# A nanobody against a legume cysteine proteinase inhibitor

The binder covers a patch of strands and loops on its target, a cysteine proteinase inhibitor from the Fabaceae, where hydrophobic side chains lie beside charged ones. Every structure and binding outcome here is computed, not measured.

Target sequence: MAALGGFTDITGAQNSIDIENLARFAVDEHNKKENAVLEFVRVISAKKQVVSGTLYYITLEANDGVTKKVYETKVLEKPWLNIKEVQEFKPITVAVNPLSVTV

Starting nanobody: QVQLVETGGGLVQAGGSLRLSCAASGNTLSLYDMGWFRQAPGKQRELVAAITTRGSINYADSVKGRFTISRDNTKGSVYLQMNSLKPEDTAVYYCAALRAGLDPNPEMYWGRGTQVTVSS

The predicted pose of the binder on its target:
Amino acid sequence: MAALGGFTDITGAQNSIDIENLARFAVDEHNKKENAVLEFVRVISAKKQVVSGTLYYITLEANDGVTKKVYETKVLEKPWLNIKEVQEFKPITVAVNPLSVTV
Amino acid sequence: QVQLVETGGGLVQAGGSLRLSCAASGNTLSLYDMGWFRQAPGKQRELVAAITTRGSINYADSVKGRFTISRDNTKGSVYLQMNSLKPEDTAVYYCAALRAGLDPNPEMYWGRGTQVTVSS
Repeated sequence: MAALGGFTDITGAQNSIDIENLARFAVDEHNKKENAVLEFVRVISAKKQVVSGTLYYITLEANDGVTKKVYETKVLEKPWLNIKEVQEFKPITVAVNPLSVTV
Repeated sequence: QVQLVETGGGLVQAGGSLRLSCAASGNTLSLYDMGWFRQAPGKQRELVAAITTRGSINYADSVKGRFTISRDNTKGSVYLQMNSLKPEDTAVYYCAALRAGLDPNPEMYWGRGTQVTVSS
């Protein structure tokens, strides 16, 4: 059994043009596949894993025509073939913490 | 181990067509990303077309609309249909396979190549 490689957090992913381009690619591919109309808003965070290529795990915000929602996507980049593949695109439920300390 | 054999090369006039085939010997290509590369004399080897295990496809800009890559996992074969050929397409064409998946250092396999010559 092969062991999984480690994950590496991408510092500053929310301000990275490279990560933004991958996130926009994922939203566009999702729209094509699902006949959807999501509008990319921003990258929230990302991490990567070196495999046969590089697998990016991106948390992004997009507008579904009604509200902004948070999505998680897996994008595999294979540079020697100049190919990107969206392996997963799903909404996630952001945990809300109702307890706040007010001064 | 994967052995790759390209066939279908030859001499053709500009505007003509050729179909290249890449057959895997003794193995199934269903677990491999596949690519066609070419190398003209005095030039670096370049990617022409690629098809992944999930069916994603990429073409070099110079061949888009003229070349079509496909795969038949049942026969263990990958094909390159080359239409509207130009003298600039003259090169040795190589088939390549790289195992997809979680291995960060997968082994790449290459065929011996097949010559394509496009006369003006």

Numbering is sequential along each chain. The nanobody's CDR1 meets target Lys78 and Leu81, CDR2 covers target residues from Leu81 to Gln87, and CDR3 touches target Trp80 and the stretch from Val50 to Ser52.

Each candidate is made from, and compared with, the incumbent, the best design so far. Edited residues always belong to the binder.

## 1. Candidate A50L

Q: Ala50 in CDR2 rests against target Leu81. What does A50L do?

A: The candidate is predicted to bind far worse, and no reliable pose emerges. Alanine probably fills the available space already, so a longer side chain would crowd the target's leucine.

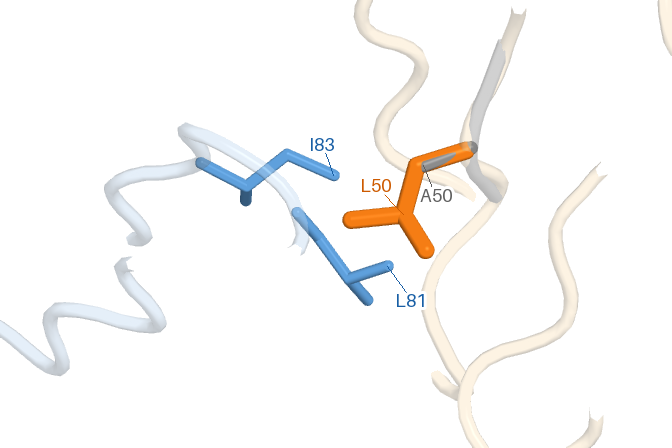
A50L is overlaid on the earlier pose near target Leu81 and Ile83, with the old side chain gray, the new one orange and target residues blue. Throughout, dashed lines are the polar contacts of just the one model drawn; a bond that most other predictions lack is treated as absent in the text.

## 2. Candidate T52Q with N58A

Q: In CDR2, Thr52 touches target Ile83 and hydrogen-bonds to target Glu85. Asn58 bonds to the target backbone at Leu81 and Asn82 and lies against Ile83. How do T52Q and N58A fare?

A: Predicted binding is much worse, and the placement becomes uncertain. Glutamine may overshoot threonine's partner, and alanine cannot supply asparagine's side-chain hydrogen bonds. Either edit could be responsible.

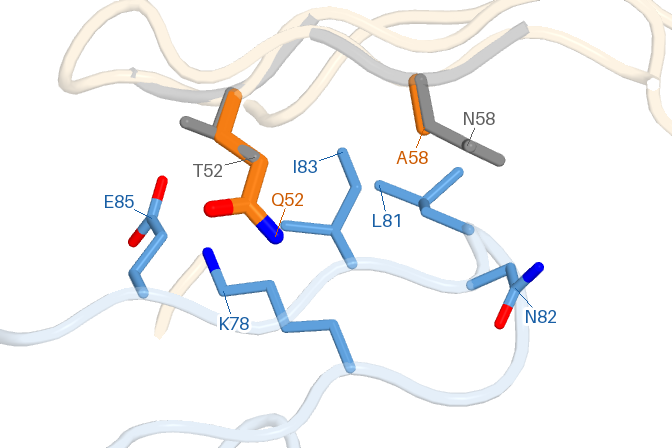
T52Q and N58A are overlaid on the earlier pose near target Leu81, Asn82, Ile83 and Glu85.

## 3. Candidate L98Y

Q: Leu98 in CDR3 leans on target Trp80. What follows from L98Y?

A: This candidate is predicted to bind worse. Tyrosine still meets Trp80, so the contacts do not explain the decline. Its rigid, hydroxyl-tipped ring may be awkward to accommodate.

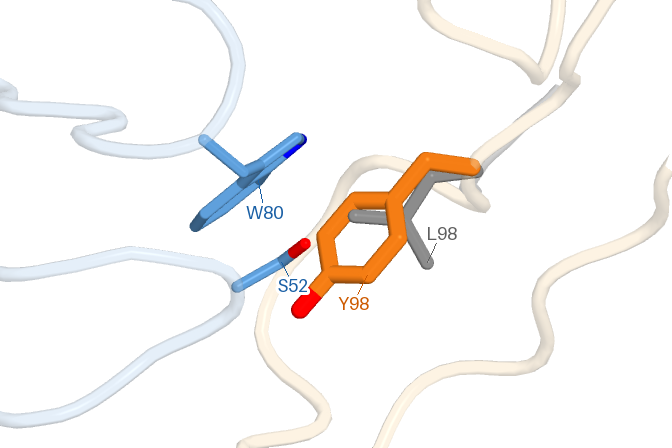
L98Y is shown with target Ser52 and Trp80.

## 4. Candidate S56I with D103S

Q: Ser56 in CDR2 hydrogen-bonds to target Glu85, while Asp103 in CDR3 pairs its backbone with that of target Ser52. What happens with S56I and D103S?

A: The pair is predicted to bind far worse, with no dependable pose. Isoleucine has no hydroxyl to offer the carboxylate, a plausible cause, but serine at 103 might also alter the loop.

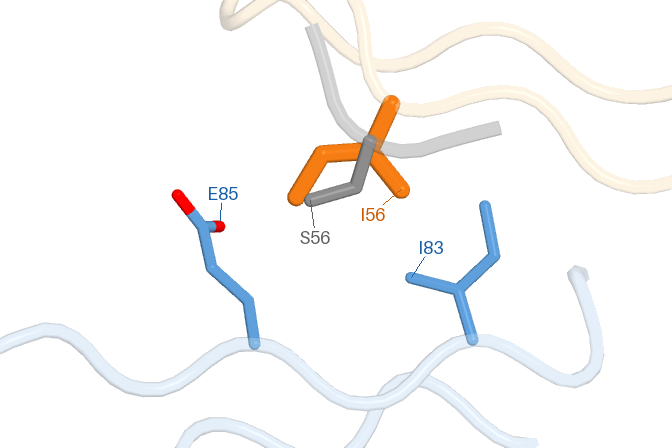
S56I is shown with target Ile83 and Glu85.

## 5. Candidate L102D

Q: Leu102 in CDR3 only grazes target Val50, Val51 and Ser52. How does L102D compare?

A: It is predicted to bind better and becomes the incumbent. Aspartate stays just as peripheral, while binder Ser56 gains contact with target Ile83. A charged group may suit this lightly engaged position better than a greasy one, though the contacts offer no direct explanation.

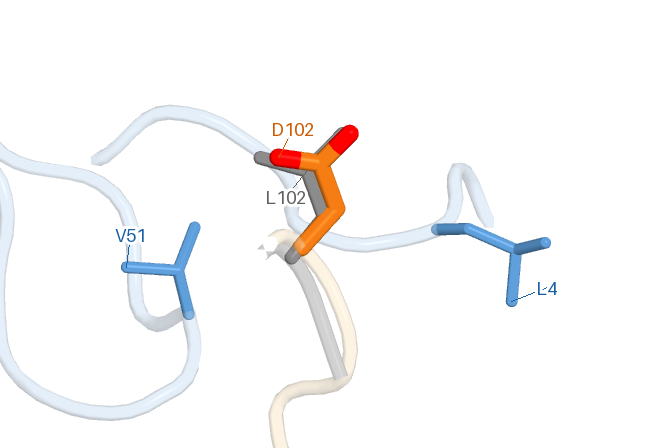
L102D is shown with target Leu4 and Val51.

## 6. Candidate D33R

Q: Asp33 in CDR1 forms a salt bridge with target Lys78 and touches target Leu81. What is the effect of D33R?

A: The model predicts far worse binding and cannot place the nanobody with confidence. Arginine brings a bulky positive group toward the lysine, probably turning attraction into repulsion.

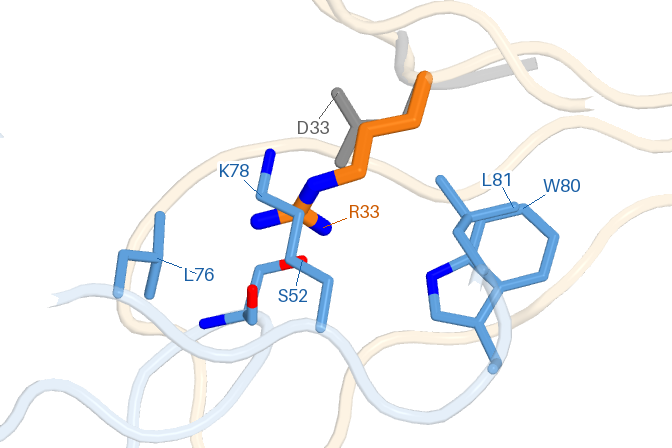
D33R is overlaid on the earlier pose near target Lys78, Trp80 and Leu81.

## 7. Candidate L98F

Q: Binder Leu98 still sits against target Trp80. What does L98F bring?

A: Predicted binding is about the same, so the incumbent stays. Phenylalanine reaches target Leu81 as well as Trp80. However, binder Phe37 and Met108 lose touch with Trp80, and binder Ser56 with target Ile83, so gains and losses may cancel. Comparison with tyrosine suggests that the hydroxyl is a liability, although the two edits have different backgrounds.

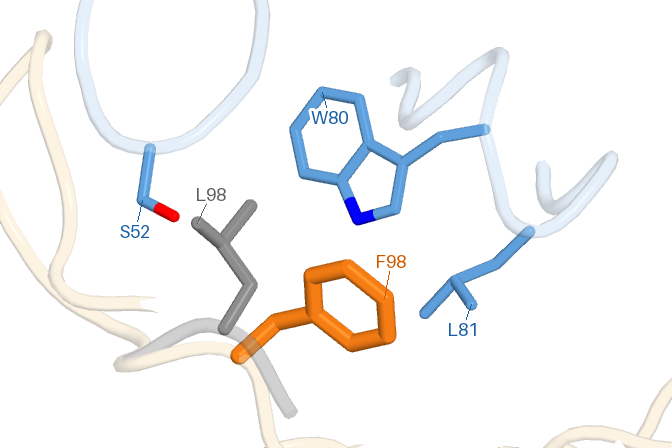
L98F is shown with target Ser52, Trp80 and Leu81.

## 8. Candidate D33K

Q: Binder Asp33 pairs with target Lys78 and adjoins target Leu81. How does D33K fare?

A: Like the arginine version, it is predicted to bind much worse and has no trustworthy pose. Both results suggest that this spot needs the negative charge, though added length may also count.

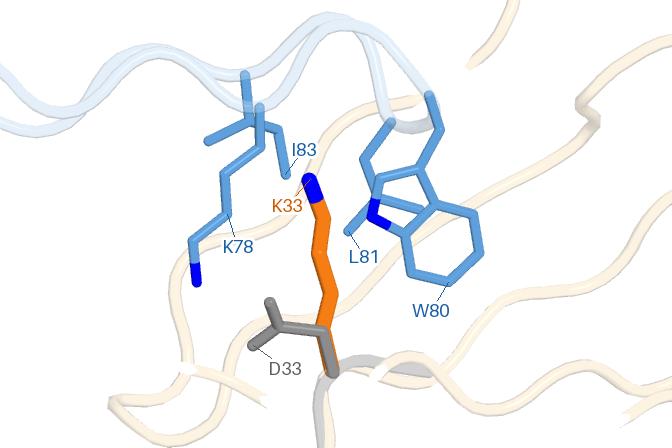
D33K is overlaid on the earlier pose near target Lys78, Trp80, Leu81 and Ile83.

## 9. Candidate M34Y with L98T

Q: Met34 in CDR1 has only marginal contact with target Leu81, and binder Leu98 meets target Trp80. What comes of M34Y and L98T?

A: Together they are predicted to bind far worse, yet the new residues keep the same partners. Position 34 usually points into a nanobody's core, where tyrosine could cause strain, and threonine offers the tryptophan less surface. Their effects cannot be separated.

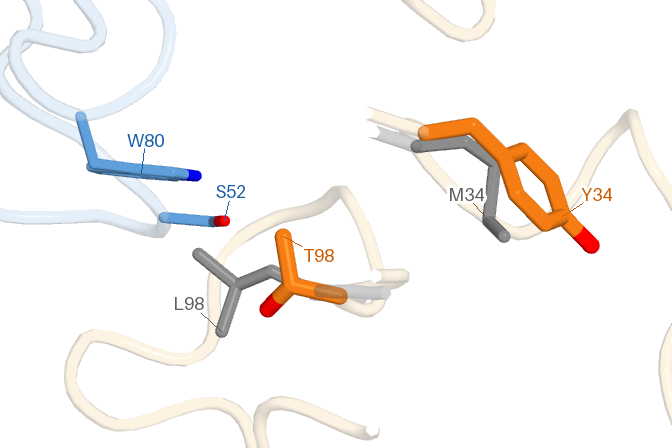
L98T and M34Y are shown with target Ser52 and Trp80.

## 10. Candidate I57L

Q: Ile57 in CDR2 just brushes target Ile83. What does I57L do?

A: The candidate is predicted to bind better and takes over as incumbent, carrying L102D with it. Leucine also just brushes Ile83, and binder Asp33 loses contact with target Leu81, so the contacts leave the gain unexplained. Moving the side chain's branch away from the backbone may help its neighbours settle.

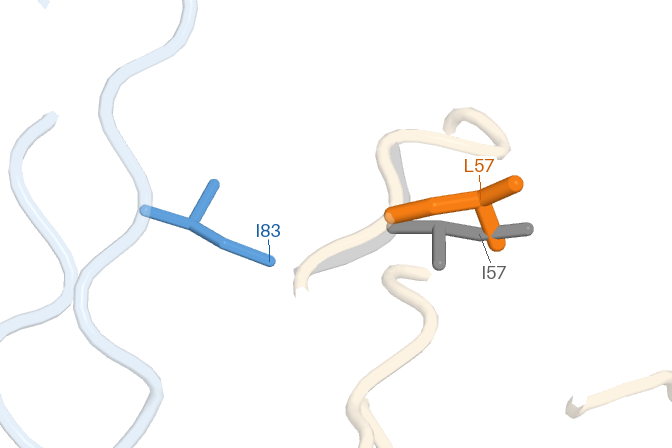
I57L is shown with target Ile83.

## 11. Candidate D102S with P104S

Q: In CDR3, Asp102 skims the target from Val50 to Ser52, and Pro104 rests on target Val50. How do D102S and P104S compare?

A: Far worse binding is predicted, without a reliable pose. Losing proline removes both a hydrophobic ring and a backbone restraint, which could loosen the loop. The lost charge at 102 may contribute too.

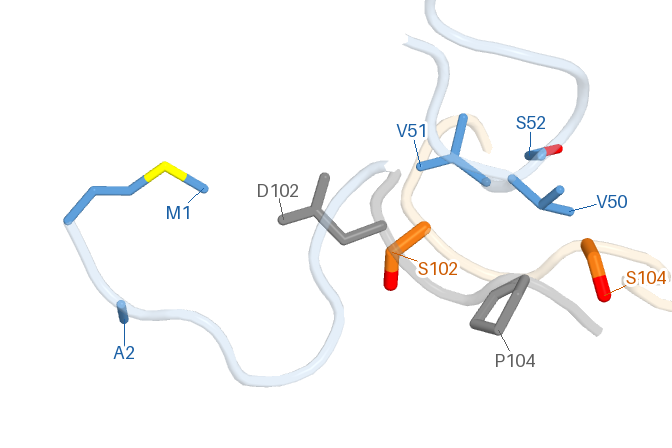
P104S and D102S are shown with target Val50, Val51 and Ser52.

## 12. Candidate A96M with L98R

Q: At the base of CDR3, Ala96 hardly reaches target Trp80, while Leu98 lies against it. What happens with A96M and L98R?

A: This pair is predicted to bind better, and both edits join L102D and I57L in the incumbent. Arginine keeps the Trp80 contact, and methionine lightly touches target Trp80 and Leu81. Binder Asn105 gains a backbone hydrogen bond with target Val51, binder Asp33 and Asn58 pack against target Leu81 and Asn82 respectively, and binder Phe37 leaves Trp80.

Arginine's flexible chain and flat, charged tip can lie well on an aromatic ring, while methionine may fill nearby space. Neither edit can be credited alone.

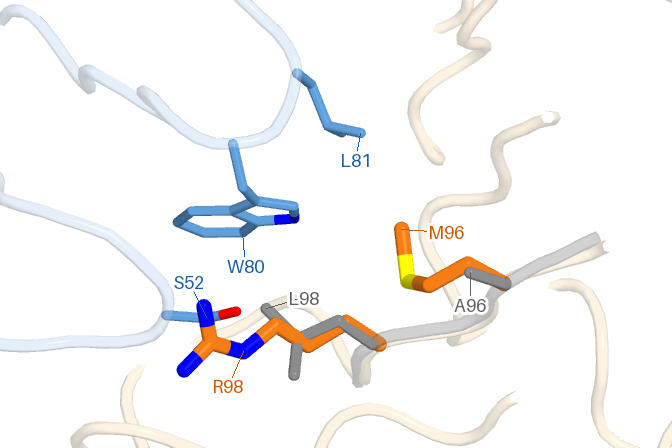
L98R and A96M are shown with target Ser52, Trp80 and Leu81.

## 13. Candidate A50F

Q: Binder Ala50 remains against target Leu81. What follows from A50F?

A: The candidate is predicted to bind far worse, and its position on the target is uncertain. Phenylalanine, like leucine, is hydrophobic but probably too large for the gap.

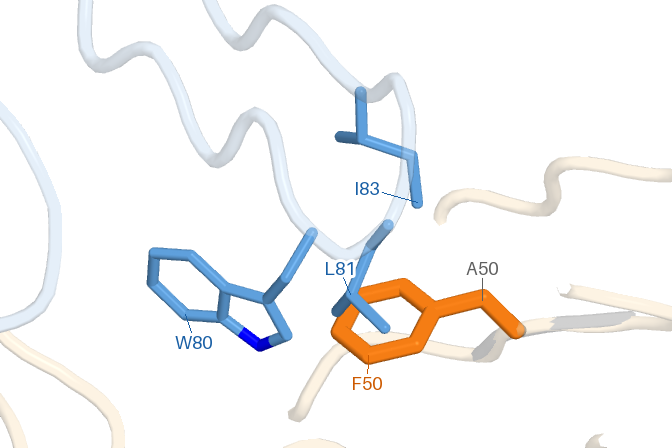
A50F is overlaid on the earlier pose near target Trp80, Leu81 and Ile83.

## 14. Candidate P106V

Q: Pro106 in CDR3 sits against target Ser52. How does P106V fare?

A: Predicted binding is worse. Valine keeps that contact and binder Pro104 gains one with target Val51, but the backbone hydrogen bonds from binder Asp103 to target Ser52 and binder Asn105 to target Val51 disappear. Proline likely holds the loop in the shape that these bonds require.

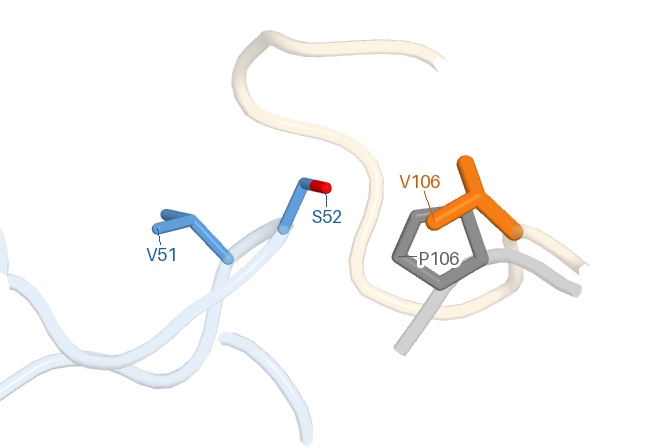
P106V is shown with target Val51 and Ser52.

## 15. Candidate N58Y with R98G

Q: Binder Asn58 bonds to the backbone of target Leu81 and touches target Asn82 and Ile83, while binder Arg98 covers target Trp80. What do N58Y and R98G do?

A: They are predicted to bind much worse, and no convincing pose remains. Tyrosine is unlikely to reproduce the short amide's hydrogen bond, and glycine has no side chain to offer the tryptophan. Either loss could be decisive.

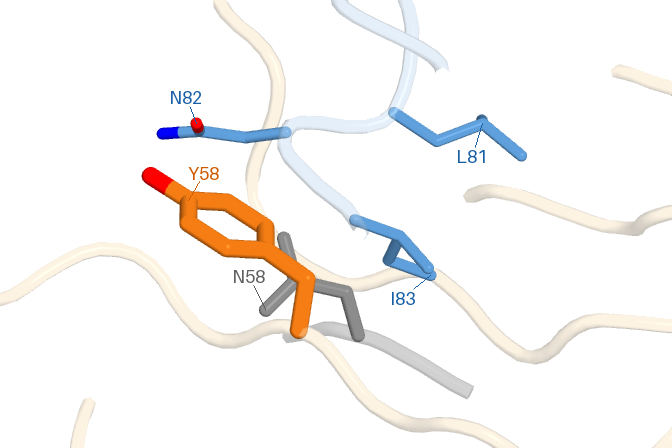
N58Y is shown with target Leu81, Asn82 and Ile83.

## 16. Candidate R98W

Q: Binder Arg98 lies on target Trp80. What is the effect of R98W?

A: Binding is predicted to be far worse. The two tryptophans touch, but binder Met108 loses target Trp80, binder Ser56 loses target Ile83, and the bond from binder Asn105 to target Val51 breaks. The broad ring probably shifts the surrounding interface. No aromatic residue tried here improves the prediction.

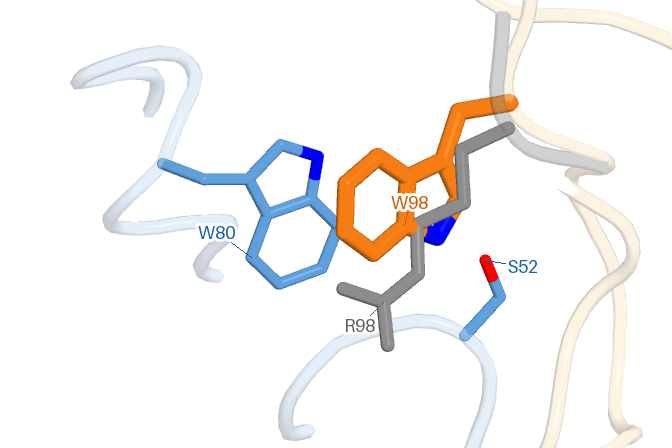
R98W is shown with target Ser52 and Trp80.

## 17. Candidate R99P

Q: Arg99 in CDR3 hydrogen-bonds through its backbone to target Ser52. How does R99P compare?

A: It is predicted to bind worse. That bond survives, but the one between binder Asn105 and target Val51 does not. Proline's restricted backbone may displace residues farther along the loop.

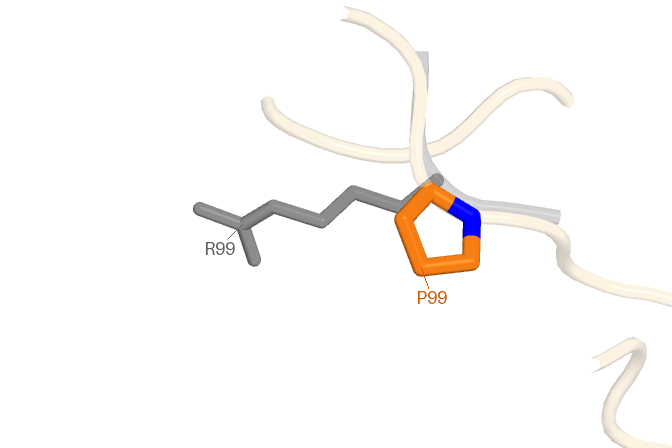
R99P is shown with no target residue near enough to draw.

## 18. Candidate G101A

Q: Gly101 in CDR3 shares a backbone hydrogen bond with target Ser52. What comes of G101A?

A: The model predicts worse binding. Alanine keeps the bond, so the contacts give no explanation. The loop may need a turn that glycine adopts more easily.

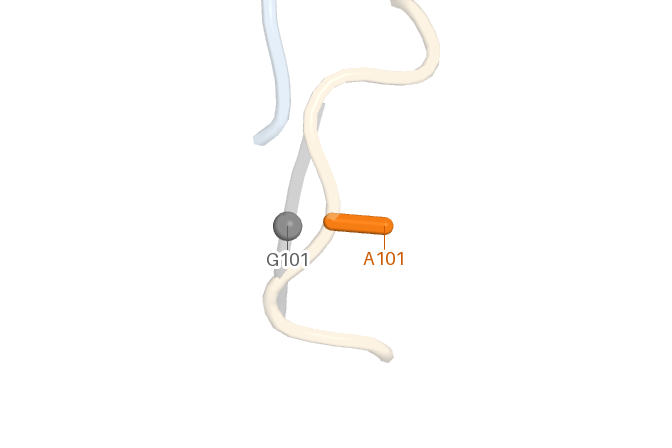
G101A is shown with no target residue near enough to draw.

## The resulting design

The best design is candidate 12, carrying I57L, A96M, L98R and L102D. It is predicted to bind far better than the starting nanobody, with a confidently modelled interface.

Final sequence: QVQLVETGGGLVQAGGSLRLSCAASGNTLSLYDMGWFRQAPGKQRELVAAITTRGSLNYADSVKGRFTISRDNTKGSVYLQMNSLKPEDTAVYYCMARRAGDDPNPEMYWGRGTQVTVSS

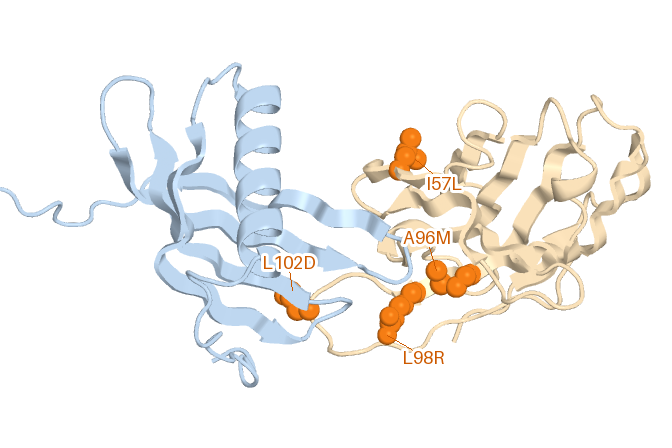
The whole final complex has the target pale blue, the binder pale orange and the side chains that differ from the start as orange spheres.

## What this target wants from a binder

The predictions favor an acidic residue at binder position 33, facing target Lys78, and a small one at 50, which joins framework Leu47 against target Leu81. They also favor keeping the short polar residues of CDR2: Thr52 and Ser56 for target Glu85, and Asn58 for the target backbone, although these are only ever tested in paired edits. Binder Arg54, which touches target Glu85 and Gln87, is untested.

Against target Trp80, the favored arrangement is binder Arg98 together with Met96, with Met108 also in contact. At the margins, the predictions prefer leucine at binder position 57 and aspartate at 102.

Target Val51 and Ser52 are held largely by the CDR3 backbone, through binder residues 99, 101, 103 and 105. Loop shape therefore seems to matter, and the predictions favor keeping Gly101, Pro106 and, less certainly, Pro104. They argue against positive charge at binder position 33, bulk at 50, tyrosine or tryptophan at 98, and proline at 99.